Designing a nanobody against a DUF4369 domain-containing protein

The starting design was a 125-residue nanobody that sat against the β-strands and adjoining loops of a DUF4369 domain-containing protein from Flavobacteriaceae.

Target sequence: MNRKVLILILGILILSNCKQNDGIEYSFEDVQVNKSDYYLTLPIGIEKNQIDSYEEGFYQYFIYSDKSYVAILRGGNATLELPKNENSETHSREQSVDRIRMIYGNVKTERKAEFDKAFDLMNENGLKKK

Starting nanobody: QVQLVESGGGSVQAGGSLRLSCAASGNTSSLYSMGWFRQGPGKEREGVASINLELGLKYYTDSVKGRFTISQDNAKNTIYLQMNSLKPEDTAMYFCAGRLGSGGSPDKPSSYDYWGRGTQVTVSS

The two are predicted to dock like this:
């Protein structure tokens, strides 16, 4: 029985598994839209959850410790304007899901895939109803 | 306590431009948002524009969208209202307002905790 060949096979598998695990795993949480039965799927670590109401609508935003954010808008006679990006290292994205306009902004390049995955999941599946 | 001081009001002909400034002083780190309101002759005070100071998110009433721009200079604790393509119906006393926390309405005066004295804008035909 050739123990040197077995050790080499195990060594190769260990290195292959380590390289395959260079990706970041994302954890999401469900967060309530205003006081409704609907929930967003967002990256964990929300530090602030703030709601401003206006006639026939609201906007709500979630701020992370690194100042990345998600903002949502529902309803009618106000215009929410996305803040200008002040440097090239931050990203923003907008979509609508189930009549909710939503934006992420001030997201650093290393977190962009995480926020994109959350937004993709909501776009593919719609908002959760509980 | 927060004090708000407007400047930049005046008279201009229709189609003209004005820029309003509102300087905040005192405990300005407590402010959540600032905004502009206006009150024309015989009319109720109405929201014009507001800005969330932490994120820079901006709200505009429909009648000024595309013509007015709210902006901030956090180094000076100041917001601005750039008013372009002015119309006679924009004639009003313009007020700066400050709000301490979320949970209210950016377009309702009752949601605002601090008010300036106002600056007059008059747009003639």
């Amino acid at each position: 029985m050739n123990r040197k060949v077995l050790i080499l096979i195990l060594g190769i598998l260990i290195l292959s598994n380590c390289k395959q695990n260079d990706g970041i795993e994302y954890s999401f949480e469900d967060v309530q839209v205003n006081k409704s039965d609907y929930y967003l799927t967002l990256p964990i670590g929300i530090e602030k959850n703030q709601i401003d109401s206006y006639e026939e609508g609201f906007y709500q935003y979630f701020i992370y410790s690194d100042k990345s954010y998600v903002a949502i808008l529902r309803g009618g006679n106000a215009t929410l304007e996305l803040p200008k990006n002040e440097n090239s290292e931050t990203h923003s994205r907008e979509q609508s899901v189930d009549r909710i306009r939503m934006i992420y902004g001030n997201v650093k390049t290393e977190r962009k895939a995480e926020f994109d995955k959350a937004f993709d999941l909501m776009n593919e599946n719609g908002l959760k109803k509980k | 306590q927060v004090q708000l001081v407007e400047s930049g009001g005046g008279s201009v002909q229709a189609g003209g431009s004005l820029r309003l400034s509102c300087a905040a002083s005192g405990n300005t780190s407590s402010l959540y948002s600032m905004g502009w309101f206006r009150q024309g002759p015989g009319k109720e005070r109405e929201g014009v524009a507001s800005i969330n100071l932490e994120l820079g998110l901006k709200y505009y009433t429909d009648s000024v969208k595309g013509r007015f721009t709210i902006s901030q200079d956090n180094a000076k604790n100041t917001i601005y209202l750039q008013m372009n393509s002015l119309k006679p119906e924009d004639t009003a006393m313009y007020f700066c307002a400050g709000r301490l926390g979320s949970g209210g309405s950016p377009d309702k005066p009752s949601s605002y905790d601090y008010w300036g004295r106002g600056t007059q804008v008059t747009v003639s035909s």

The structures and binding effects described here all came from computation, not measurement. Numbering is sequential along each chain and follows no antibody scheme.

The binder's CDR3 ran alongside a target strand, with Gly103 and Gly104 making backbone hydrogen bonds to target Ile51 and Ser53. In CDR2, Leu55 rested on target Tyr61, Ile63 and Tyr69, while Glu54 formed salt bridges with target Lys48 and Lys67, and binder Lys58 paired with target Glu81. Binder Tyr32, from CDR1, and Arg99, from CDR3, converged on target Asp52. Each trial mutated the best design so far, called the template.

In the first trial, under G103Y/P106L, the predicted interface became weaker. Binder Gly103 had paired with the backbone of target Ile51, and binder Pro106 had only grazed the surface. The variant could not be placed reliably, so its contacts offered no explanation, and the starting design remained the template.

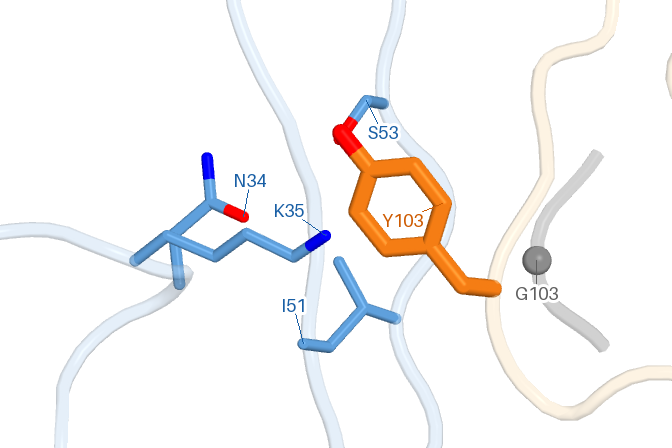
G103Y near target Ile51 and Ser53, with the old side chain in gray, the new one in orange and target residues in blue. Dashes in these pictures mark polar contacts in a single prediction; only those that persist from model to model count as bonds in the text.

Swapping in K58R left the nanobody an equally good binder in the prediction. Arginine kept lysine's salt bridge, packing and backbone bond with target Glu81, as suits another long, positive side chain. An added hydrogen bond to the backbone of target Leu82 brought no clear benefit, and lysine stayed.

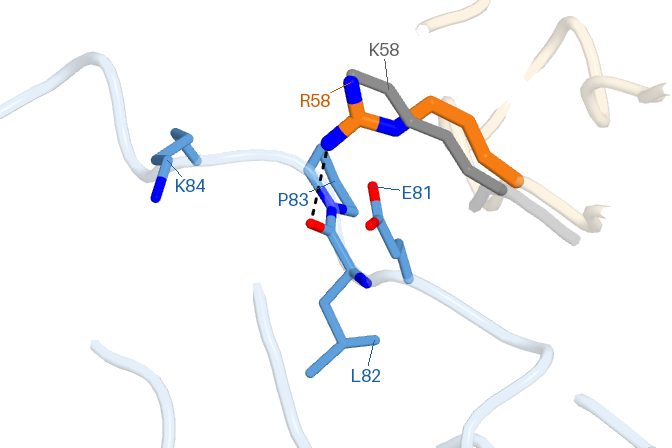
K58R beside target Glu81, Leu82 and Pro83.

Against the target, the L55F/G103S variant was predicted to perform far worse than the template. No dependable binding mode emerged. Phenylalanine may have crowded leucine's site on target Tyr61, Ile63 and Tyr69, or serine may have disturbed the backbone pairing with target Ile51, but the effects could not be separated.

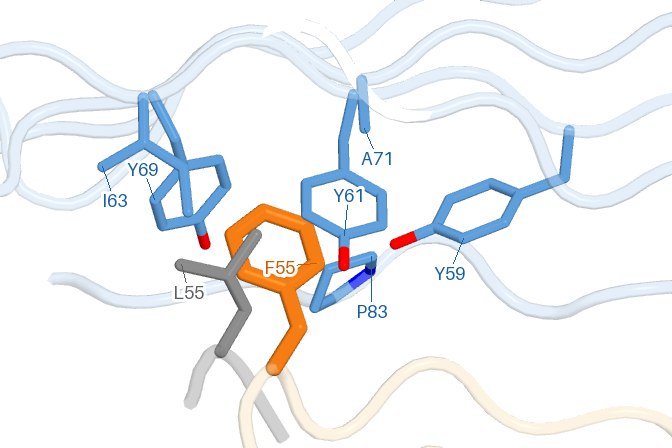
L55F among target Tyr59, Tyr61, Ile63 and Tyr69.

Under L55Y/K58Y/R99N, the computed interface became much weaker. These mutations put a large ring at binder position 55 and removed the positive charges that had paired with target Glu81 and Asp52. Any of them could have been costly, and the binder's placement was again too uncertain to interpret.

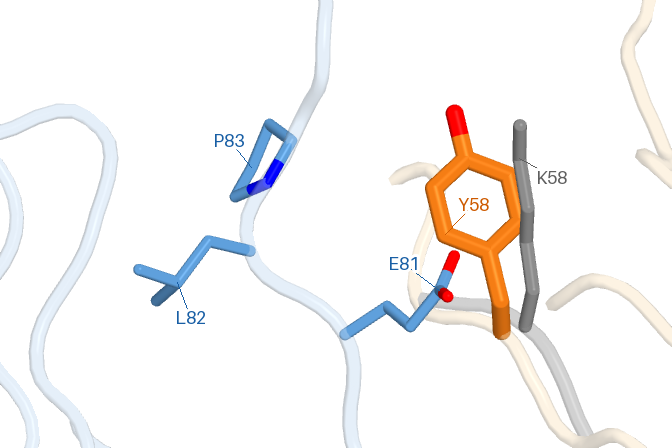
K58Y with target Glu81, Leu82 and Pro83.

Swapping in Y32R/L55I/S105F made the nanobody a stronger predicted binder, and this became the template. Binder Phe105 traded serine's hydrogen bond to the target Ser53 backbone for packing against target Ser53 and Tyr54, while binder Ile55 occupied the same patch as leucine. Binder Arg32 lost tyrosine's packing and its hydrogen bond to target Asp52, and binder Glu54 lost its bridge to target Lys67. Better nonpolar packing plausibly outweighed those losses.

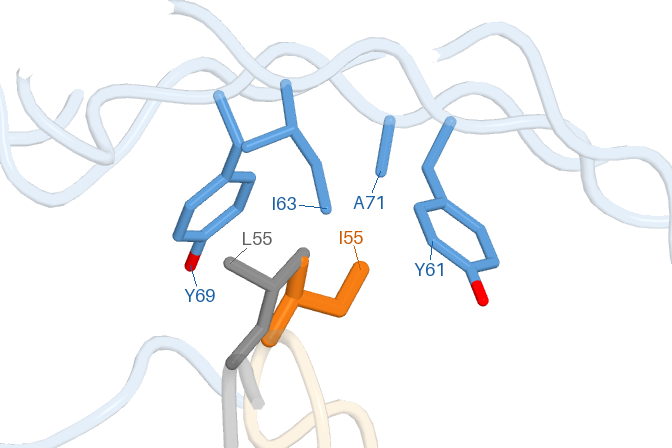
L55I against target Tyr61, Ile63, Tyr69 and Ala71.

The I55L variant, a reversion, performed worse than the template in the model. Both isomers touched target Tyr61, Ile63 and Tyr69, so the contacts did not explain the difference, although isoleucine's β-branched shape may have fitted more snugly. This trial isolated binder Ile55 as a contributor, and it was retained.

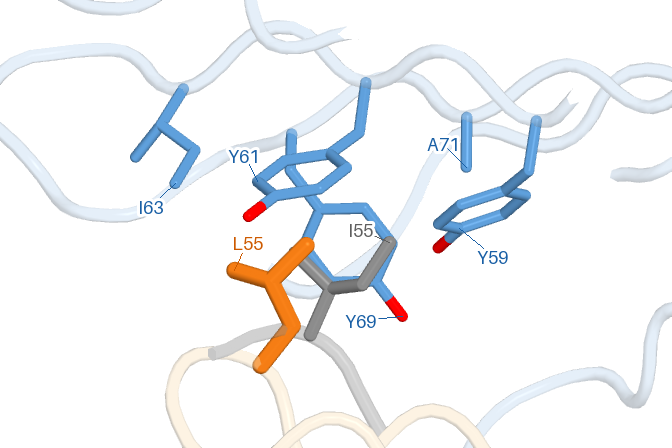
I55L against target Tyr61, Ile63 and Tyr69.

Under R32N/P106V, the predicted interface became much stronger, and both mutations were carried forward. Where arginine had merely brushed the target, binder Asn32 hydrogen-bonded to target Tyr61. Binder Pro106 had leaned on target Tyr54, whereas valine packed against target Asp52 and Tyr59 and made a backbone hydrogen bond with target Ser53. Proline lacks an amide hydrogen, so replacing it probably extended the strand pairing, though neither mutation was tested alone.

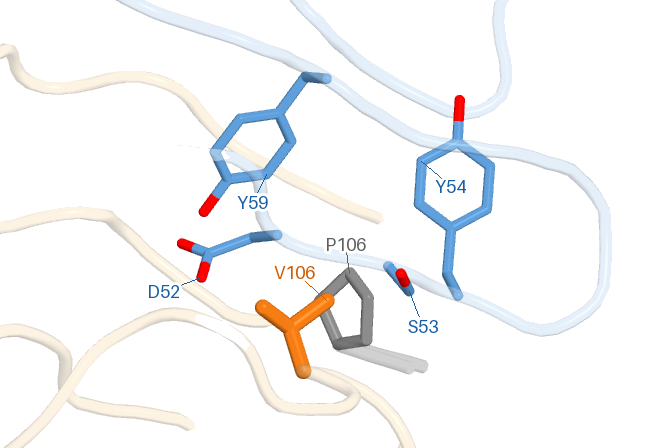
P106V beside target Asp52, Ser53, Tyr54 and Tyr59.

Swapping in I55T/Y59G/D107R left a far weaker binder by prediction. The smaller, more polar Thr55 of the binder kept target Tyr69 but lost Tyr61 and Ile63. Glycine at binder position 59 gave up packing on target Tyr54, Thr79 and Leu80, and binder Arg107 lost aspartate's hydrogen bond to the target Glu55 backbone. Any relief of charge repulsion near target Glu55 and Glu56 apparently could not repay so much lost contact.

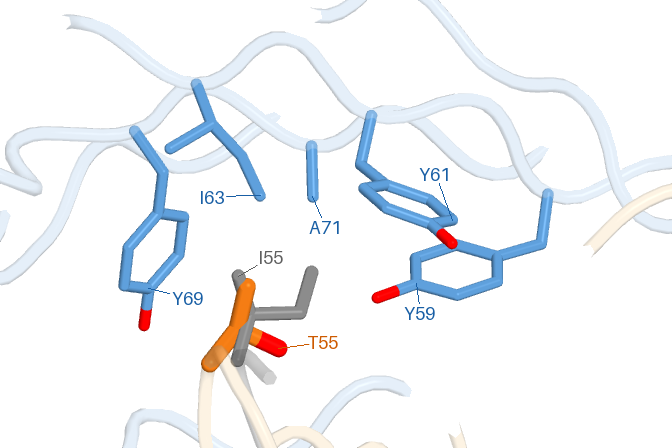
I55T facing target Tyr61, Ile63 and Tyr69.

The N32T/N52H/G103Y variant was computed to perform far worse than the template. Binder Asn32 and Asn52 had each hydrogen-bonded to target Tyr61, and neither replacement did, although histidine packed against it. Binder Tyr103 made no lasting contact where glycine had bonded to target Ile51 and Asp52. The combined loss of hydrogen bonds was a likely cause.

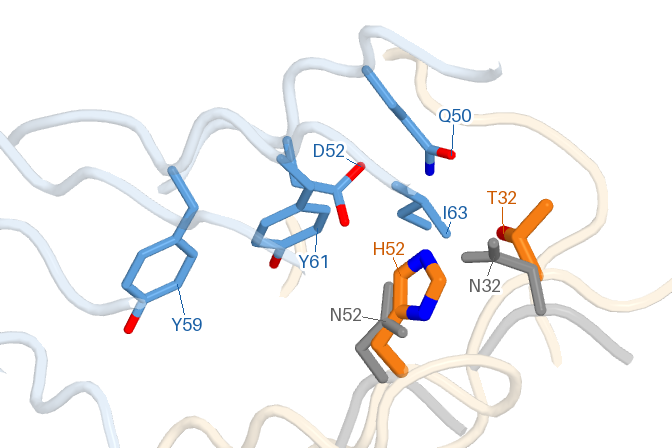
N52H and N32T around target Gln50, Asp52, Tyr59 and Tyr61.

Under F105M, the modelled interface became neither stronger nor weaker. Methionine covered target Ser53 and Tyr54 as phenylalanine had, suggesting that this contact did not require an aromatic ring. The template kept Phe105.

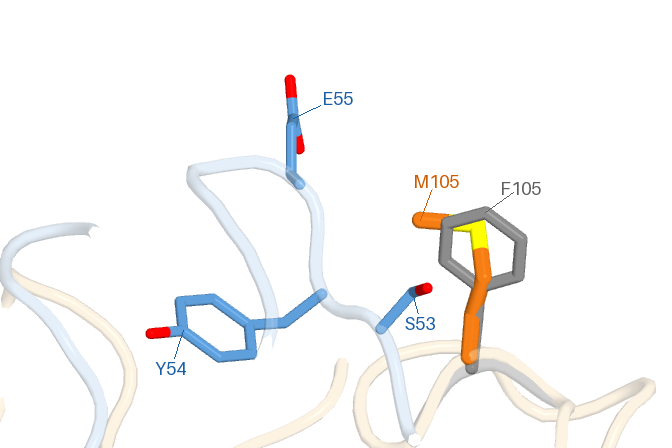
F105M next to target Ser53, Tyr54 and Glu55.

Swapping in G103H/F105R left predicted binding about the same, and the template stood. Binder His103 lost glycine's backbone bonds, and neighbouring Gly104 let go of target Ser53. However, binder Arg105 lay along target Ser53, Tyr54 and Glu55, and binder Asn52 gained hydrogen bonds to target Asp52 and Tyr59. These gains may have compensated, so losing Gly103 was not always damaging overall.

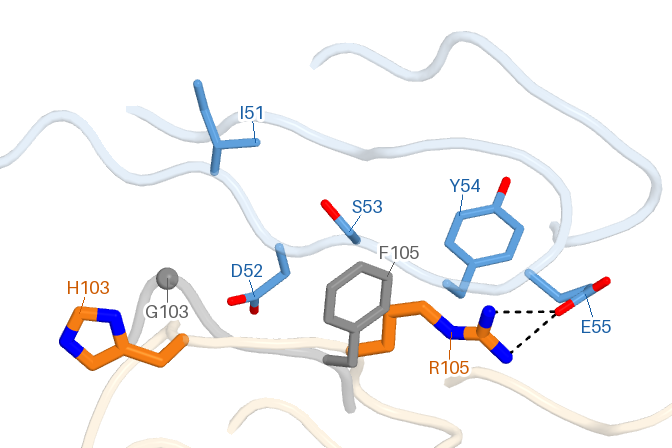
F105R and G103H along target Ile51 through Glu55.

Against the target, the L57F/F105R/S110E variant was predicted to fare worse than the template. Binder Phe57 kept target Tyr59 and Leu80 but exchanged Leu82 and Pro83 for Tyr61 and Ala71. Binder Arg105 packed as in the preceding trial, and position 110 made no stable contact with either side chain. The bulkier ring at 57 was a reasonable suspect, but was not isolated.

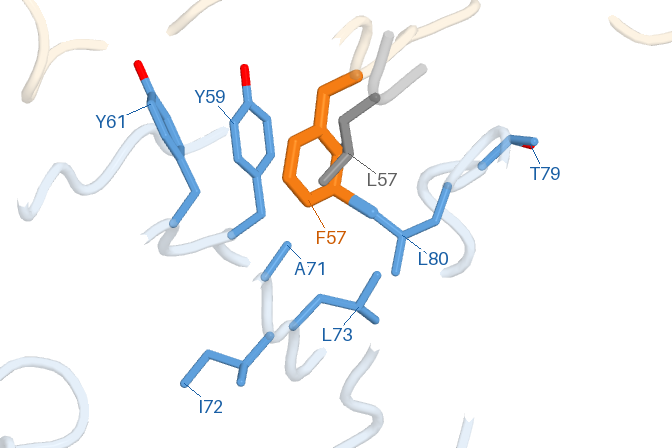
L57F among target Tyr59, Tyr61, Ala71 and Leu80.

Under E54M/D107V, the computed strength of the interface hardly changed. Binder Met54 replaced the salt bridge to target Lys48 with packing and still touched target Ile63. Binder Val107 lost aspartate's contacts, but also removed a negative charge near target Glu55 and Glu56. Gains and losses may have cancelled, and neither mutation was kept.

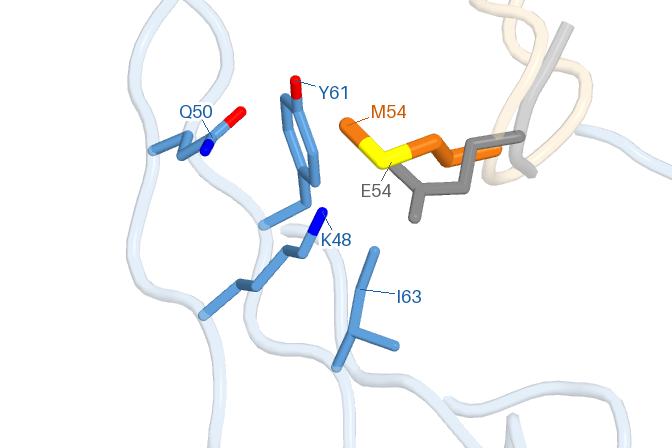
E54M near target Lys48, Gln50, Tyr61 and Ile63.

Swapping in N52V gave a stronger predicted binder, which became the template. Valine surrendered asparagine's hydrogen bond to target Tyr61 and packed against target Tyr59 and Tyr61, suggesting that these rings were better served by a compact hydrophobic partner. Elsewhere, binder Glu54 regained its bridge to target Lys67, and the backbone of binder Tyr60 gained a hydrogen bond to target Asn77.

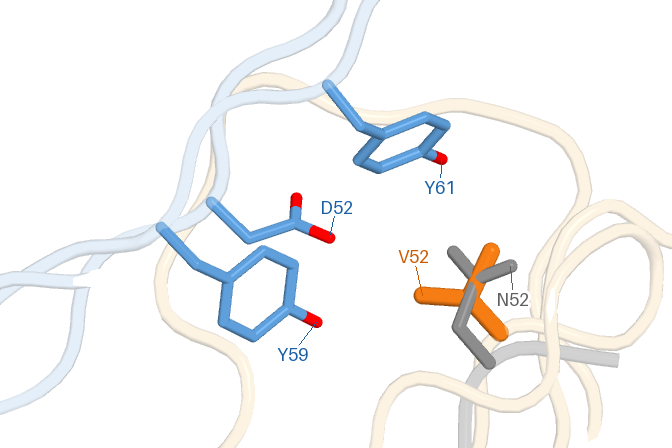
N52V beside target Asp52, Tyr59 and Tyr61.

The E54D/G104P/F105R variant performed far worse than the template in the model. The binder's shorter Asp54 still reached target Lys48 but lost Lys67 and Ile63. Binder Pro104, with no amide hydrogen, touched target Tyr59 instead of pairing with target Ser53, and binder Arg105 lay on target Asp52 and Tyr54. The whole nanobody shifted, and its Asn32 lost the bond to target Tyr61. Broken strand pairing was a plausible cause, since other changes at 54 and 105 had been tolerated.

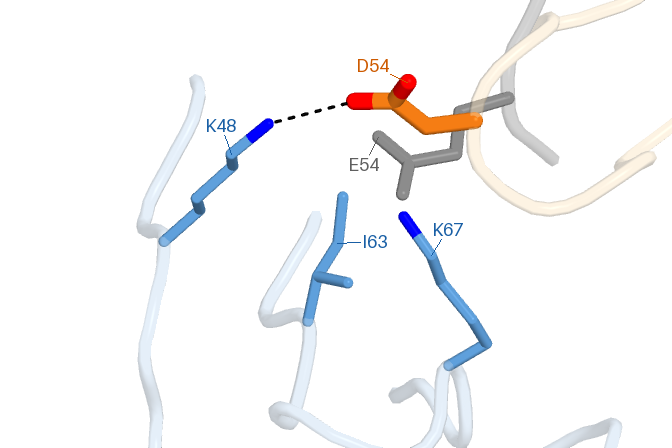
E54D with target Lys48, Ile63 and Lys67.

Swapping in S102H left the nanobody an equally good predicted binder. Histidine rested against target Gln50 just as serine had, finding no new partner for its extra bulk, and serine stayed.

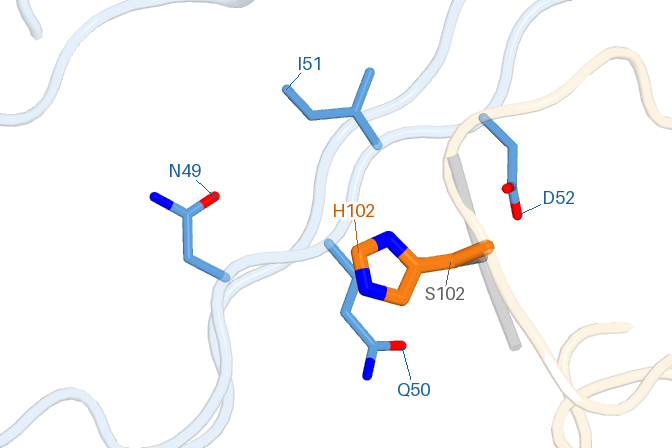
S102H near target Asn49, Gln50 and Ile51.

Under I55F/D107L, the predicted interface became much weaker. Binder Phe55 still contacted target Tyr61, Ile63 and Tyr69, but binder Leu107 lost aspartate's packing on target Tyr54, and binder Tyr60 lost its backbone pairing with target Asn77. Because valine at 107 had been tolerated in another combination, a poor fit of the ring at 55 seemed the likelier explanation.

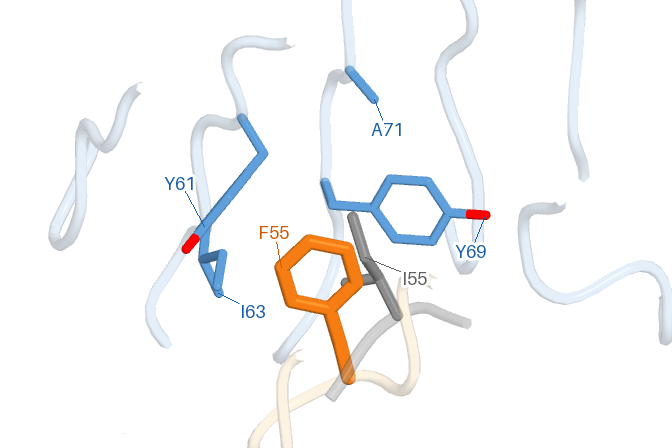
I55F against target Tyr61, Ile63, Tyr69 and Ala71.

The best design overall was therefore the template that emerged from the N52V trial. It carried Y32N/N52V/L55I/S105F/P106V relative to the start and was predicted to bind far better, with a confidently modelled interface.

Final nanobody: QVQLVESGGGSVQAGGSLRLSCAASGNTSSLNSMGWFRQGPGKEREGVASIVLEIGLKYYTDSVKGRFTISQDNAKNTIYLQMNSLKPEDTAMYFCAGRLGSGGFVDKPSSYDYWGRGTQVTVSS

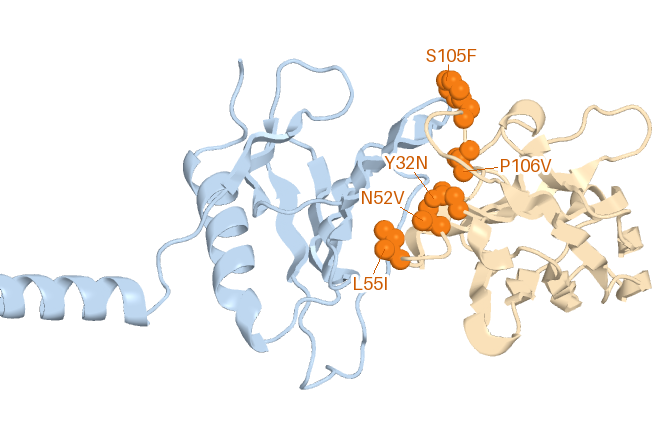
The final complex, with the target in pale blue, the binder in pale orange and side chains that differ from the start as orange spheres.

The predictions favored a binder that met the target's Tyr59, Tyr61, Ile63 and Tyr69 with compact, branched hydrophobic side chains. Binder Val52 and Ile55 had the clearest support, each from a single mutation. They also favored a CDR3 whose backbone paired with the target strand from Ile51 to Ser53, through binder Gly103, Gly104 and Val106, with a sizeable side chain such as phenylalanine or methionine at 105 covering target Tyr54. Around this core, binder Asn32 hydrogen-bonded to target Tyr61, binder residues 58 to 60 held the target loop around Asn77 and Thr79, and binder Glu54, Lys58 and Arg99 met opposite charges. Arginine served equally at 58, as did histidine at 102.

The changes to avoid, judging from combined mutations that lowered predicted binding, were aromatic rings or threonine at binder position 55, proline at 104, glycine in place of binder Tyr59, and possibly a ring at 57. On this surface, close fit and backbone pairing appeared to count for more than added bulk.